Biochemist: A leucine on a target loop, with several binder side chains gathered around it, distinguishes this site on a Crinkler effector protein N-terminal domain-containing protein from Mortierellaceae.

The target sequence, possibly one domain of that protein, is: MVKIWCLVNGQSSSQAFSVVIDASATIEDLKDAIKDKKLLSSKFNDIAADGLTLWRVSIPVKEEDEDDDENDDDEEDPPIMLDSVPEKKKLRSTSKISRVFRAELPEETIHVIVQLPQSGNATYCSMQAF

The starting minibinder, 78 residues long, is: SKEKKMKKMLKKKFEYSEKQFEKLEEKNKDSKRFQLLKKLYERLYKEFYEGGGEMTLREIQGDLYDVMEVLEEFAEQN

Predicted starting complex, target first:
Amino acid sequence: MVKIWCLVNGQSSSQAFSVVIDASATIEDLKDAIKDKKLLSSKFNDIAADGLTLWRVSIPVKEEDEDDDENDDDEEDPPIMLDSVPEKKKLRSTSKISRVFRAELPEETIHVIVQLPQSGNATYCSMQAF
Amino acid sequence: SKEKKMKKMLKKKFEYSEKQFEKLEEKNKDSKRFQLLKKLYERLYKEFYEGGGEMTLREIQGDLYDVMEVLEEFAEQN
Repeated sequence: MVKIWCLVNGQSSSQAFSVVIDASATIEDLKDAIKDKKLLSSKFNDIAADGLTLWRVSIPVKEEDEDDDENDDDEEDPPIMLDSVPEKKKLRSTSKISRVFRAELPEETIHVIVQLPQSGNATYCSMQAF
Repeated sequence: SKEKKMKKMLKKKFEYSEKQFEKLEEKNKDSKRFQLLKKLYERLYKEFYEGGGEMTLREIQGDLYDVMEVLEEFAEQN
């Protein structure tokens, strides 16, 4: 089993979540697991798991941001935008977990960015007045 | 320590969420989605306060933030 840290595009690192998946599974299975984790989120409503786009990244989640003794986390970390991530690779649904995520996933690191199709704007769906 | 800071922050988030659930209960008691959300919240509450070692603090944080996001959706409907 592999624990993969994921973040929805546009959220801060404090909103990262983990998914545990078999190393013999595929990225398609990872999309299913992410959808199940986000079952109640309205952002994921009406989006089939295969509508998610996953990006392989390596973004450290650091608390060494020069010490935050003033306040634990009243200040929200800035959102992480996919466009701002320099080293990223779009994952194909048929790829195996074991080939995408090598045996050593670094700790305290976001491994996957989850990109949703914009439910209202990605394809003019909101302009079609759902 | 970082762990103590995270626990302190999470306690504040749990306290805030508890108040929100109380405010929203009457209006949303017939909502299946709200009741499932409440179940998830109660599980996280038990993991955080009663322990058991099944979830790390980061896992609890991520799941609680998901609950809080959905809870805000319910609050905005009212």

How do they meet?

Structural biologist: The structures and binding changes here are all computed, not measured. Binder Leu36, Leu37 and Leu40 on helix 2, with Val70 on helix 3, surround that leucine, the target's own Leu40. Helix 3 also meets target Trp5 and several lysines, while helix 1 reaches an acidic loop. Each mutant is made from, and compared with, the incumbent, the best design so far.

Biochemist: What do the binder replacements Lys2Leu in helix 1 and Tyr65Met in helix 3 do?

Structural biologist: Computed binding goes down. Lys2 forms a salt bridge with target Glu63, and Tyr65 rests against target Ser14 and Gln15. The mutant cannot be placed reliably, so its contacts are unknown.

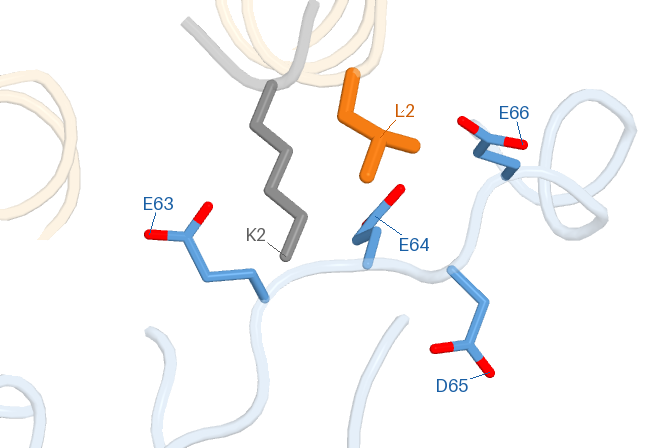
Lys2Leu near target Glu63, Glu64, Asp65 and Glu66, with the old side chain gray, the new one orange and target residues blue. Here and below, any dashes link polar atoms that lie close in one sampled model; a bond that most other predictions lack is treated as absent in the text.

Biochemist: And Lys2Arg with Arg58Met in helix 3?

Structural biologist: This mutant is predicted to bind more tightly and becomes the incumbent. Arg2 touches target Glu63 without the salt bridge. Met58 gives up arginine's bridges to target Glu63 and Glu108, and lies against Trp5, Val61 and Glu108. A flexible nonpolar chain may suit that partly hydrophobic patch, though neither replacement is isolated.

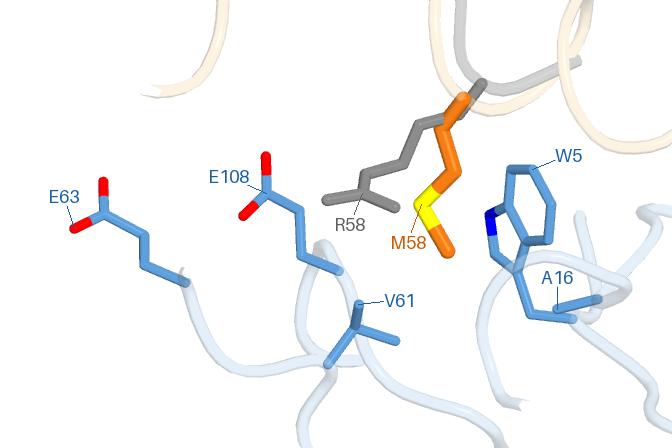
Arg58Met among target Trp5, Val61, Glu63 and Glu108.

Biochemist: What about Met58Val with Glu73His, both in helix 3?

Structural biologist: The pair is expected to hurt badly. It alters both the methionine's packing and Glu73's hydrogen bond to target Ser42, and no dependable pose shows which matters more.

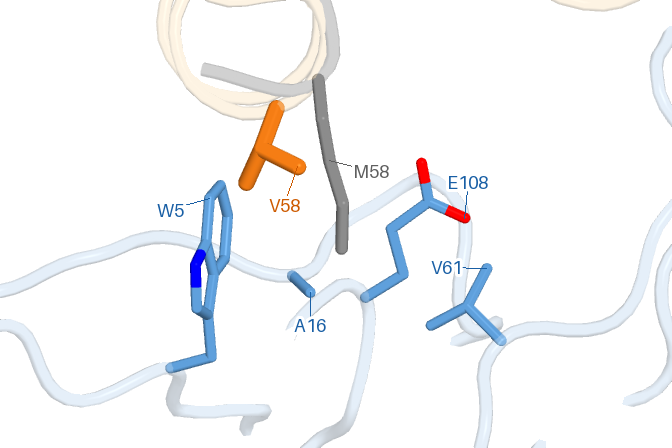
Met58Val laid onto the incumbent's pose, near target Trp5, Val61 and Glu108.

Biochemist: And Asp66Asn with Glu73Lys, on that same helix?

Structural biologist: Computed binding falls steeply, leaving the arrangement uncertain. Asparagine lacks the charge for Asp66's salt bridge to target Lys38, while lysine reverses the charge beside target Ser42. Either could be responsible.

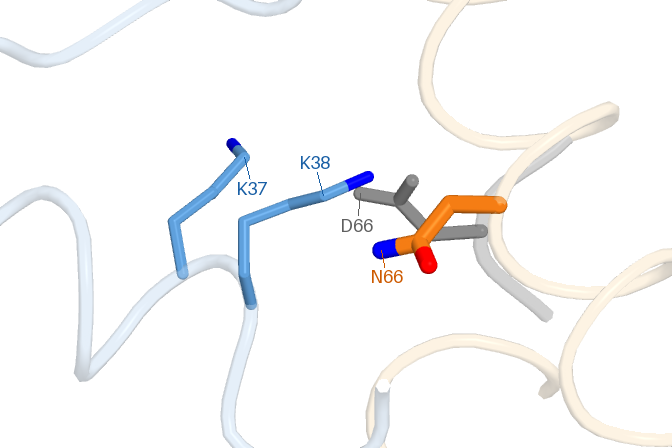
Asp66Asn beside target Lys37 and Lys38.

Biochemist: What does Met58Val do alone?

Structural biologist: It is predicted to bind far more weakly, with no trustworthy pose. Short, branched valine probably cannot span target Trp5, Val61 and Glu108 as methionine does, and it is less suited to a helix.

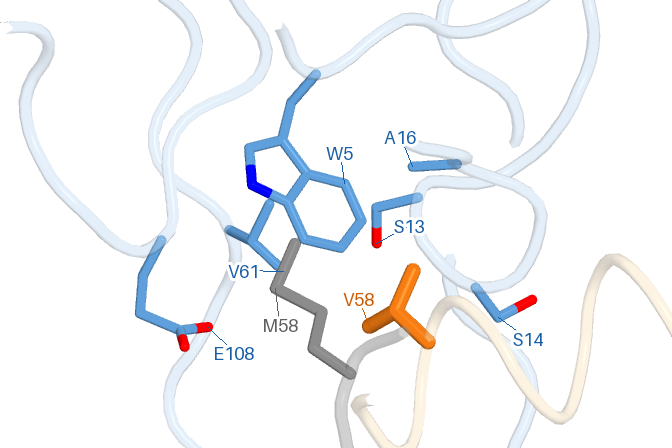
Met58Val with target Trp5, Ala16, Val61 and Glu108.

Biochemist: How about Arg33Ala in helix 2 with Glu59Asp in helix 3?

Structural biologist: Predicted binding drops sharply, and the binder's placement is unresolved. Alanine cannot supply Arg33's hydrogen bond to the backbone of target Leu40. Aspartate shortens the side chain that pairs with target Lys3 and touches Trp5.

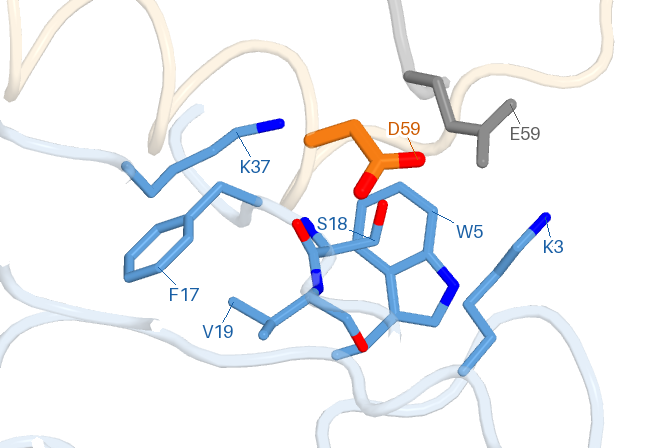
Glu59Asp laid onto the incumbent's pose, near target Lys3, Trp5 and Ser18.

Biochemist: And Lys8Arg, in helix 1?

Structural biologist: It is expected to hurt greatly. Lys8 has no lasting contact with the target and the mutant has no reliable pose, so the contacts do not explain this.

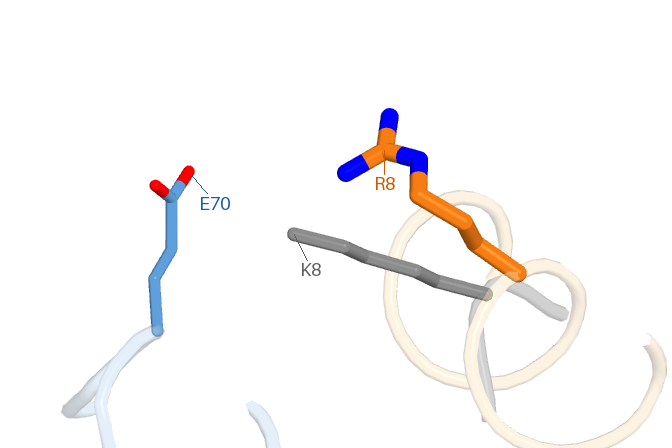
Lys8Arg with target Glu70.

Biochemist: What happens with Arg2Gln and Asp66Gln?

Structural biologist: The mutant is predicted to bind more weakly. Gln2 leaves target Glu63, and Gln66 only grazes target Lys37, Lys38 and Leu40, without the bridge to Lys38. The binder shifts, breaking its bridges from Asp63 to target Lys37 and from Glu69 to target Lys43. Binder Arg43 also approaches target Lys37, where like charges may repel.

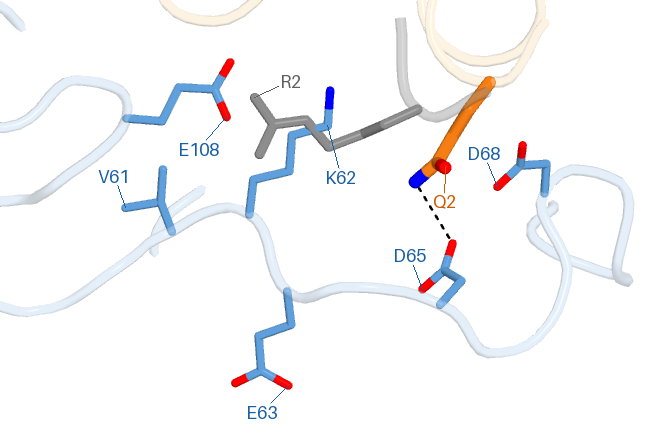
Arg2Gln near target Val61, Lys62, Glu63 and Asp65.

Biochemist: And Lys8Arg with Met58Phe?

Structural biologist: Computed binding goes far down. No credible pose shows whether the ring could take over methionine's packing on target Trp5. Since Lys8Arg alone gives a large predicted loss, phenylalanine cannot be judged.

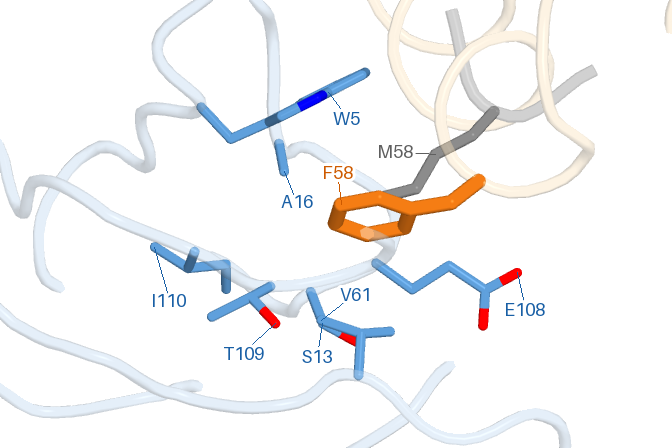
Met58Phe among target Trp5, Val61, Glu108 and Ile110.

Biochemist: What does Glu59Asp do alone?

Structural biologist: Predicted binding is essentially unchanged, and the incumbent stays. Asp59 keeps the bridge to target Lys3 and the contact with Trp5, adding a hydrogen bond to Ser18. Either acid seems to serve, which points to Arg33Ala, or the combination, in the earlier loss.

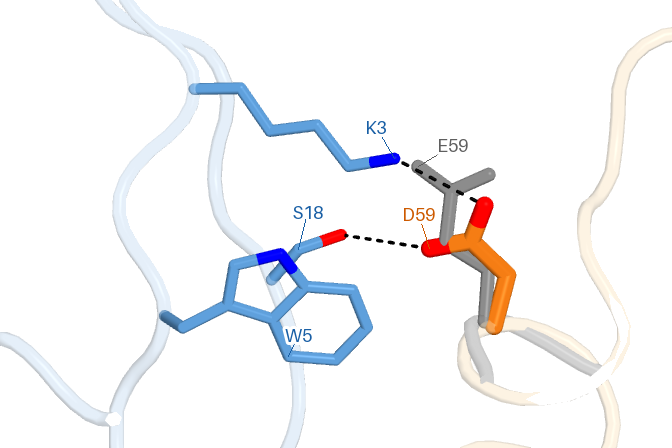
Glu59Asp beside target Lys3, Trp5 and Ser18.

Biochemist: How about Asp63Tyr with Val70Thr, in helix 3?

Structural biologist: They are expected to hurt. Tyrosine removes the charge paired with target Lys37, and threonine puts a hydroxyl where valine meets target Leu40. Both are plausible costs, but the new geometry is uncertain.

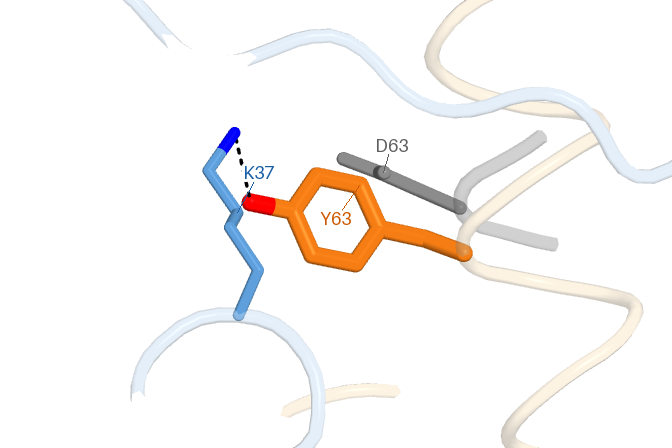
Asp63Tyr beside target Lys37.

Biochemist: And Glu59Asp with Asp66Tyr?

Structural biologist: Computed binding goes up greatly, and both replacements enter the incumbent. Instead of bridging to target Lys38, Tyr66 lies against Lys38, Leu40 and Ser41 and hydrogen bonds to the backbone of Leu39 and Leu40. Binder Glu69 gains a hydrogen bond to target Ser41, while binder Arg2 and Asp63 lose target Glu63 and Lys37, respectively. Asp59 makes the same contacts as it does alone, so the gain probably comes from tyrosine fitting the loop.

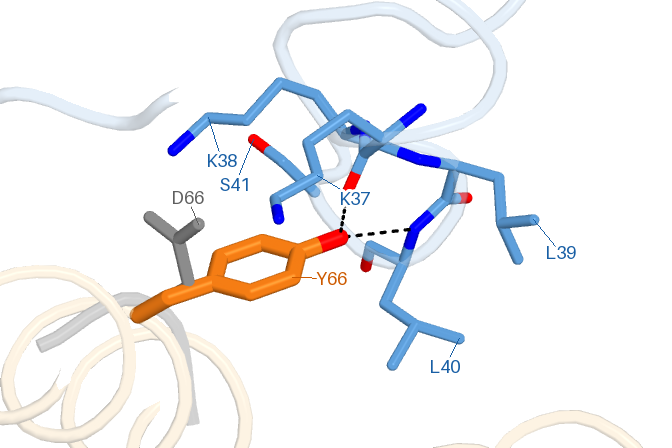
Asp66Tyr with target Lys37, Lys38, Leu39, Leu40 and Ser41.

Biochemist: What about Arg33Ile with Tyr66Ser?

Structural biologist: Much weaker binding is predicted, without a settled pose. Both original residues hydrogen bond to the backbone of target Leu40. Isoleucine's side chain cannot, and serine is probably too short.

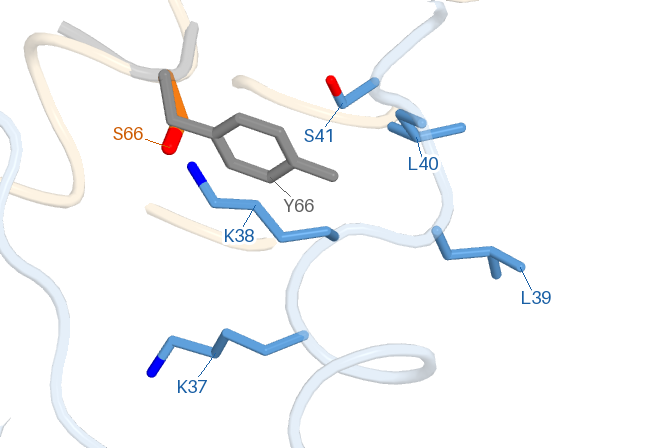
Tyr66Ser near target Lys38, Leu39, Leu40 and Ser41.

Biochemist: And Arg2Lys with Gln61Lys in helix 3?

Structural biologist: Computed binding goes down sharply. Arg2 now touches target Glu64, whereas Lys2 finds no steady partner. Lys61 meets target Ser14 just as glutamine does. These modest changes do not readily explain so large a loss.

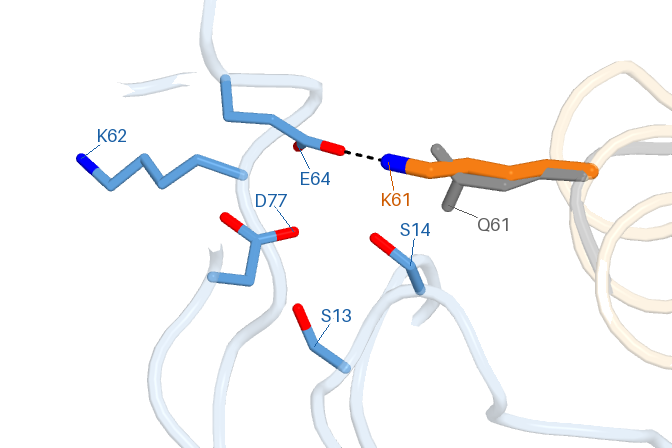
Gln61Lys near target Ser13 and Ser14.

Biochemist: What does Glu73Gln do?

Structural biologist: It is expected to help, and it joins the incumbent. Gln73 keeps the hydrogen bond to target Ser42, adds others to the backbone of Leu40 and Ser42, and nestles against Ser41 and Ser42. Binder Arg33 also gains packing against target Leu40. An amide donates hydrogen bonds as well as accepting them, which likely suits this loop.

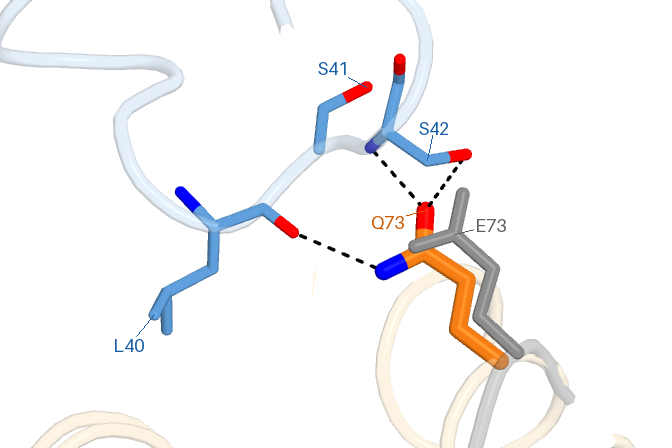
Glu73Gln beside target Leu40, Ser41 and Ser42.

Biochemist: And Gln73Lys?

Structural biologist: That mutant is predicted to bind far more weakly. Lys73 merely brushes target Ser42, and binder Tyr66 loses a hydrogen bond that the incumbent makes to the backbone of target Lys37. Lysine, which only donates, apparently cannot reproduce the amide's network.

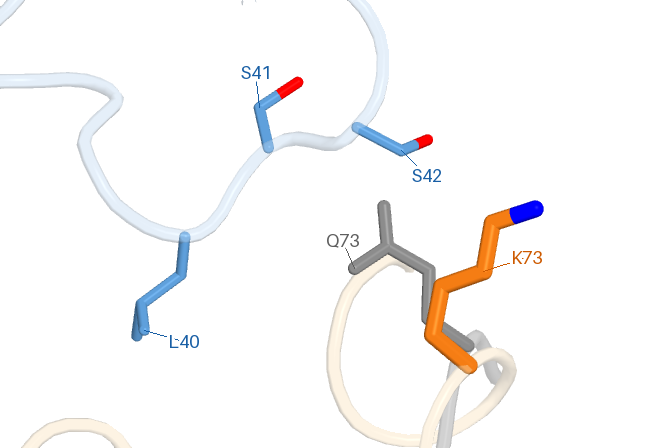
Gln73Lys beside target Leu40, Ser41 and Ser42.

Biochemist: How about Lys5Arg in helix 1 with Tyr66Ser?

Structural biologist: Computed binding falls a long way, and no clear pose emerges. Lys5 only skims target Glu66 and Asp69, so losing tyrosine's extensive loop contacts is the likelier cause, although that replacement never appears alone.

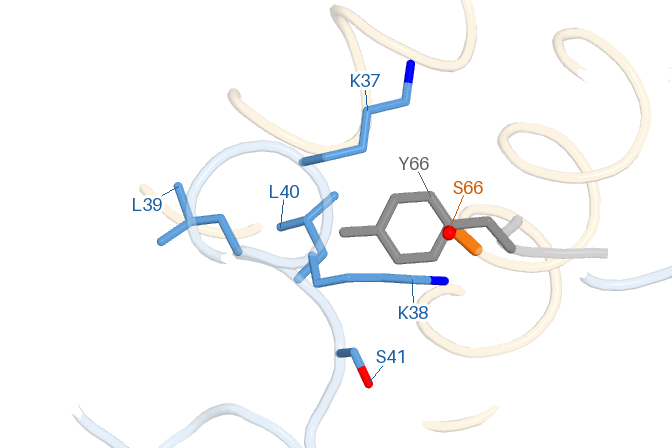
Tyr66Ser with target Lys37 through Ser41.

Biochemist: And Gln73Leu?

Structural biologist: It is expected to hurt severely. The placement is uncertain, but leucine offers similar bulk without glutamine's hydrogen bonds to target Leu40 and Ser42, suggesting that filling the space is insufficient.

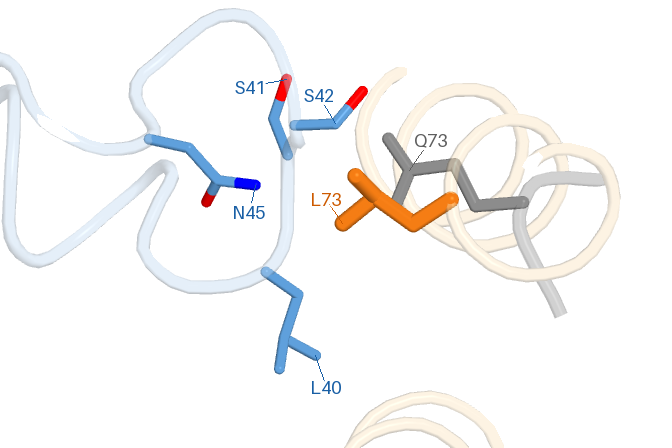
Gln73Leu laid onto the incumbent's pose, near target Leu40, Ser41, Ser42 and Asn45.

Biochemist: Which design comes out best overall?

Structural biologist: The one carrying Lys2Arg, Arg58Met, Glu59Asp, Asp66Tyr and Glu73Gln. It is predicted to bind far more tightly than the start, with a confidently modelled interface.

Its sequence is: SREKKMKKMLKKKFEYSEKQFEKLEEKNKDSKRFQLLKKLYERLYKEFYEGGGEMTLMDIQGDLYYVMEVLEQFAEQN

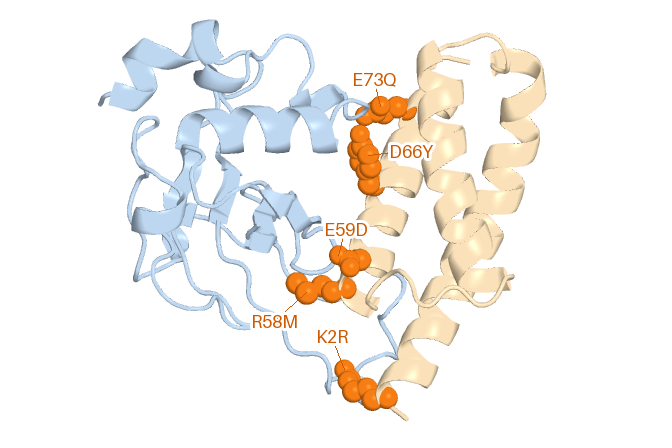
The whole final complex, with the target pale blue, the binder pale orange and side chains that differ from the start as orange spheres.

Biochemist: So what does this target want from a binder?

Structural biologist: The predictions favor side chains that both pack against the loop around target Leu40 and hydrogen bond to its backbone: tyrosine at binder position 66, glutamine at 73 and probably arginine at 33, with nonpolar Leu36 and Val70 alongside. Near target Trp5, they favor flexible methionine at 58 and accept either acid at 59 to pair with target Lys3. Binder Gln61 and Tyr65 cover target Ser14, and Arg2 reaches the acidic loop, though their separate contributions are unknown.

They disfavor valine at 58, lysine or leucine at 73, probably serine at 66 and, for unexplained reasons, arginine at 8. Preserving every salt bridge appears unnecessary, since predicted binding rises in mutants that exchange some for packing and backbone hydrogen bonds.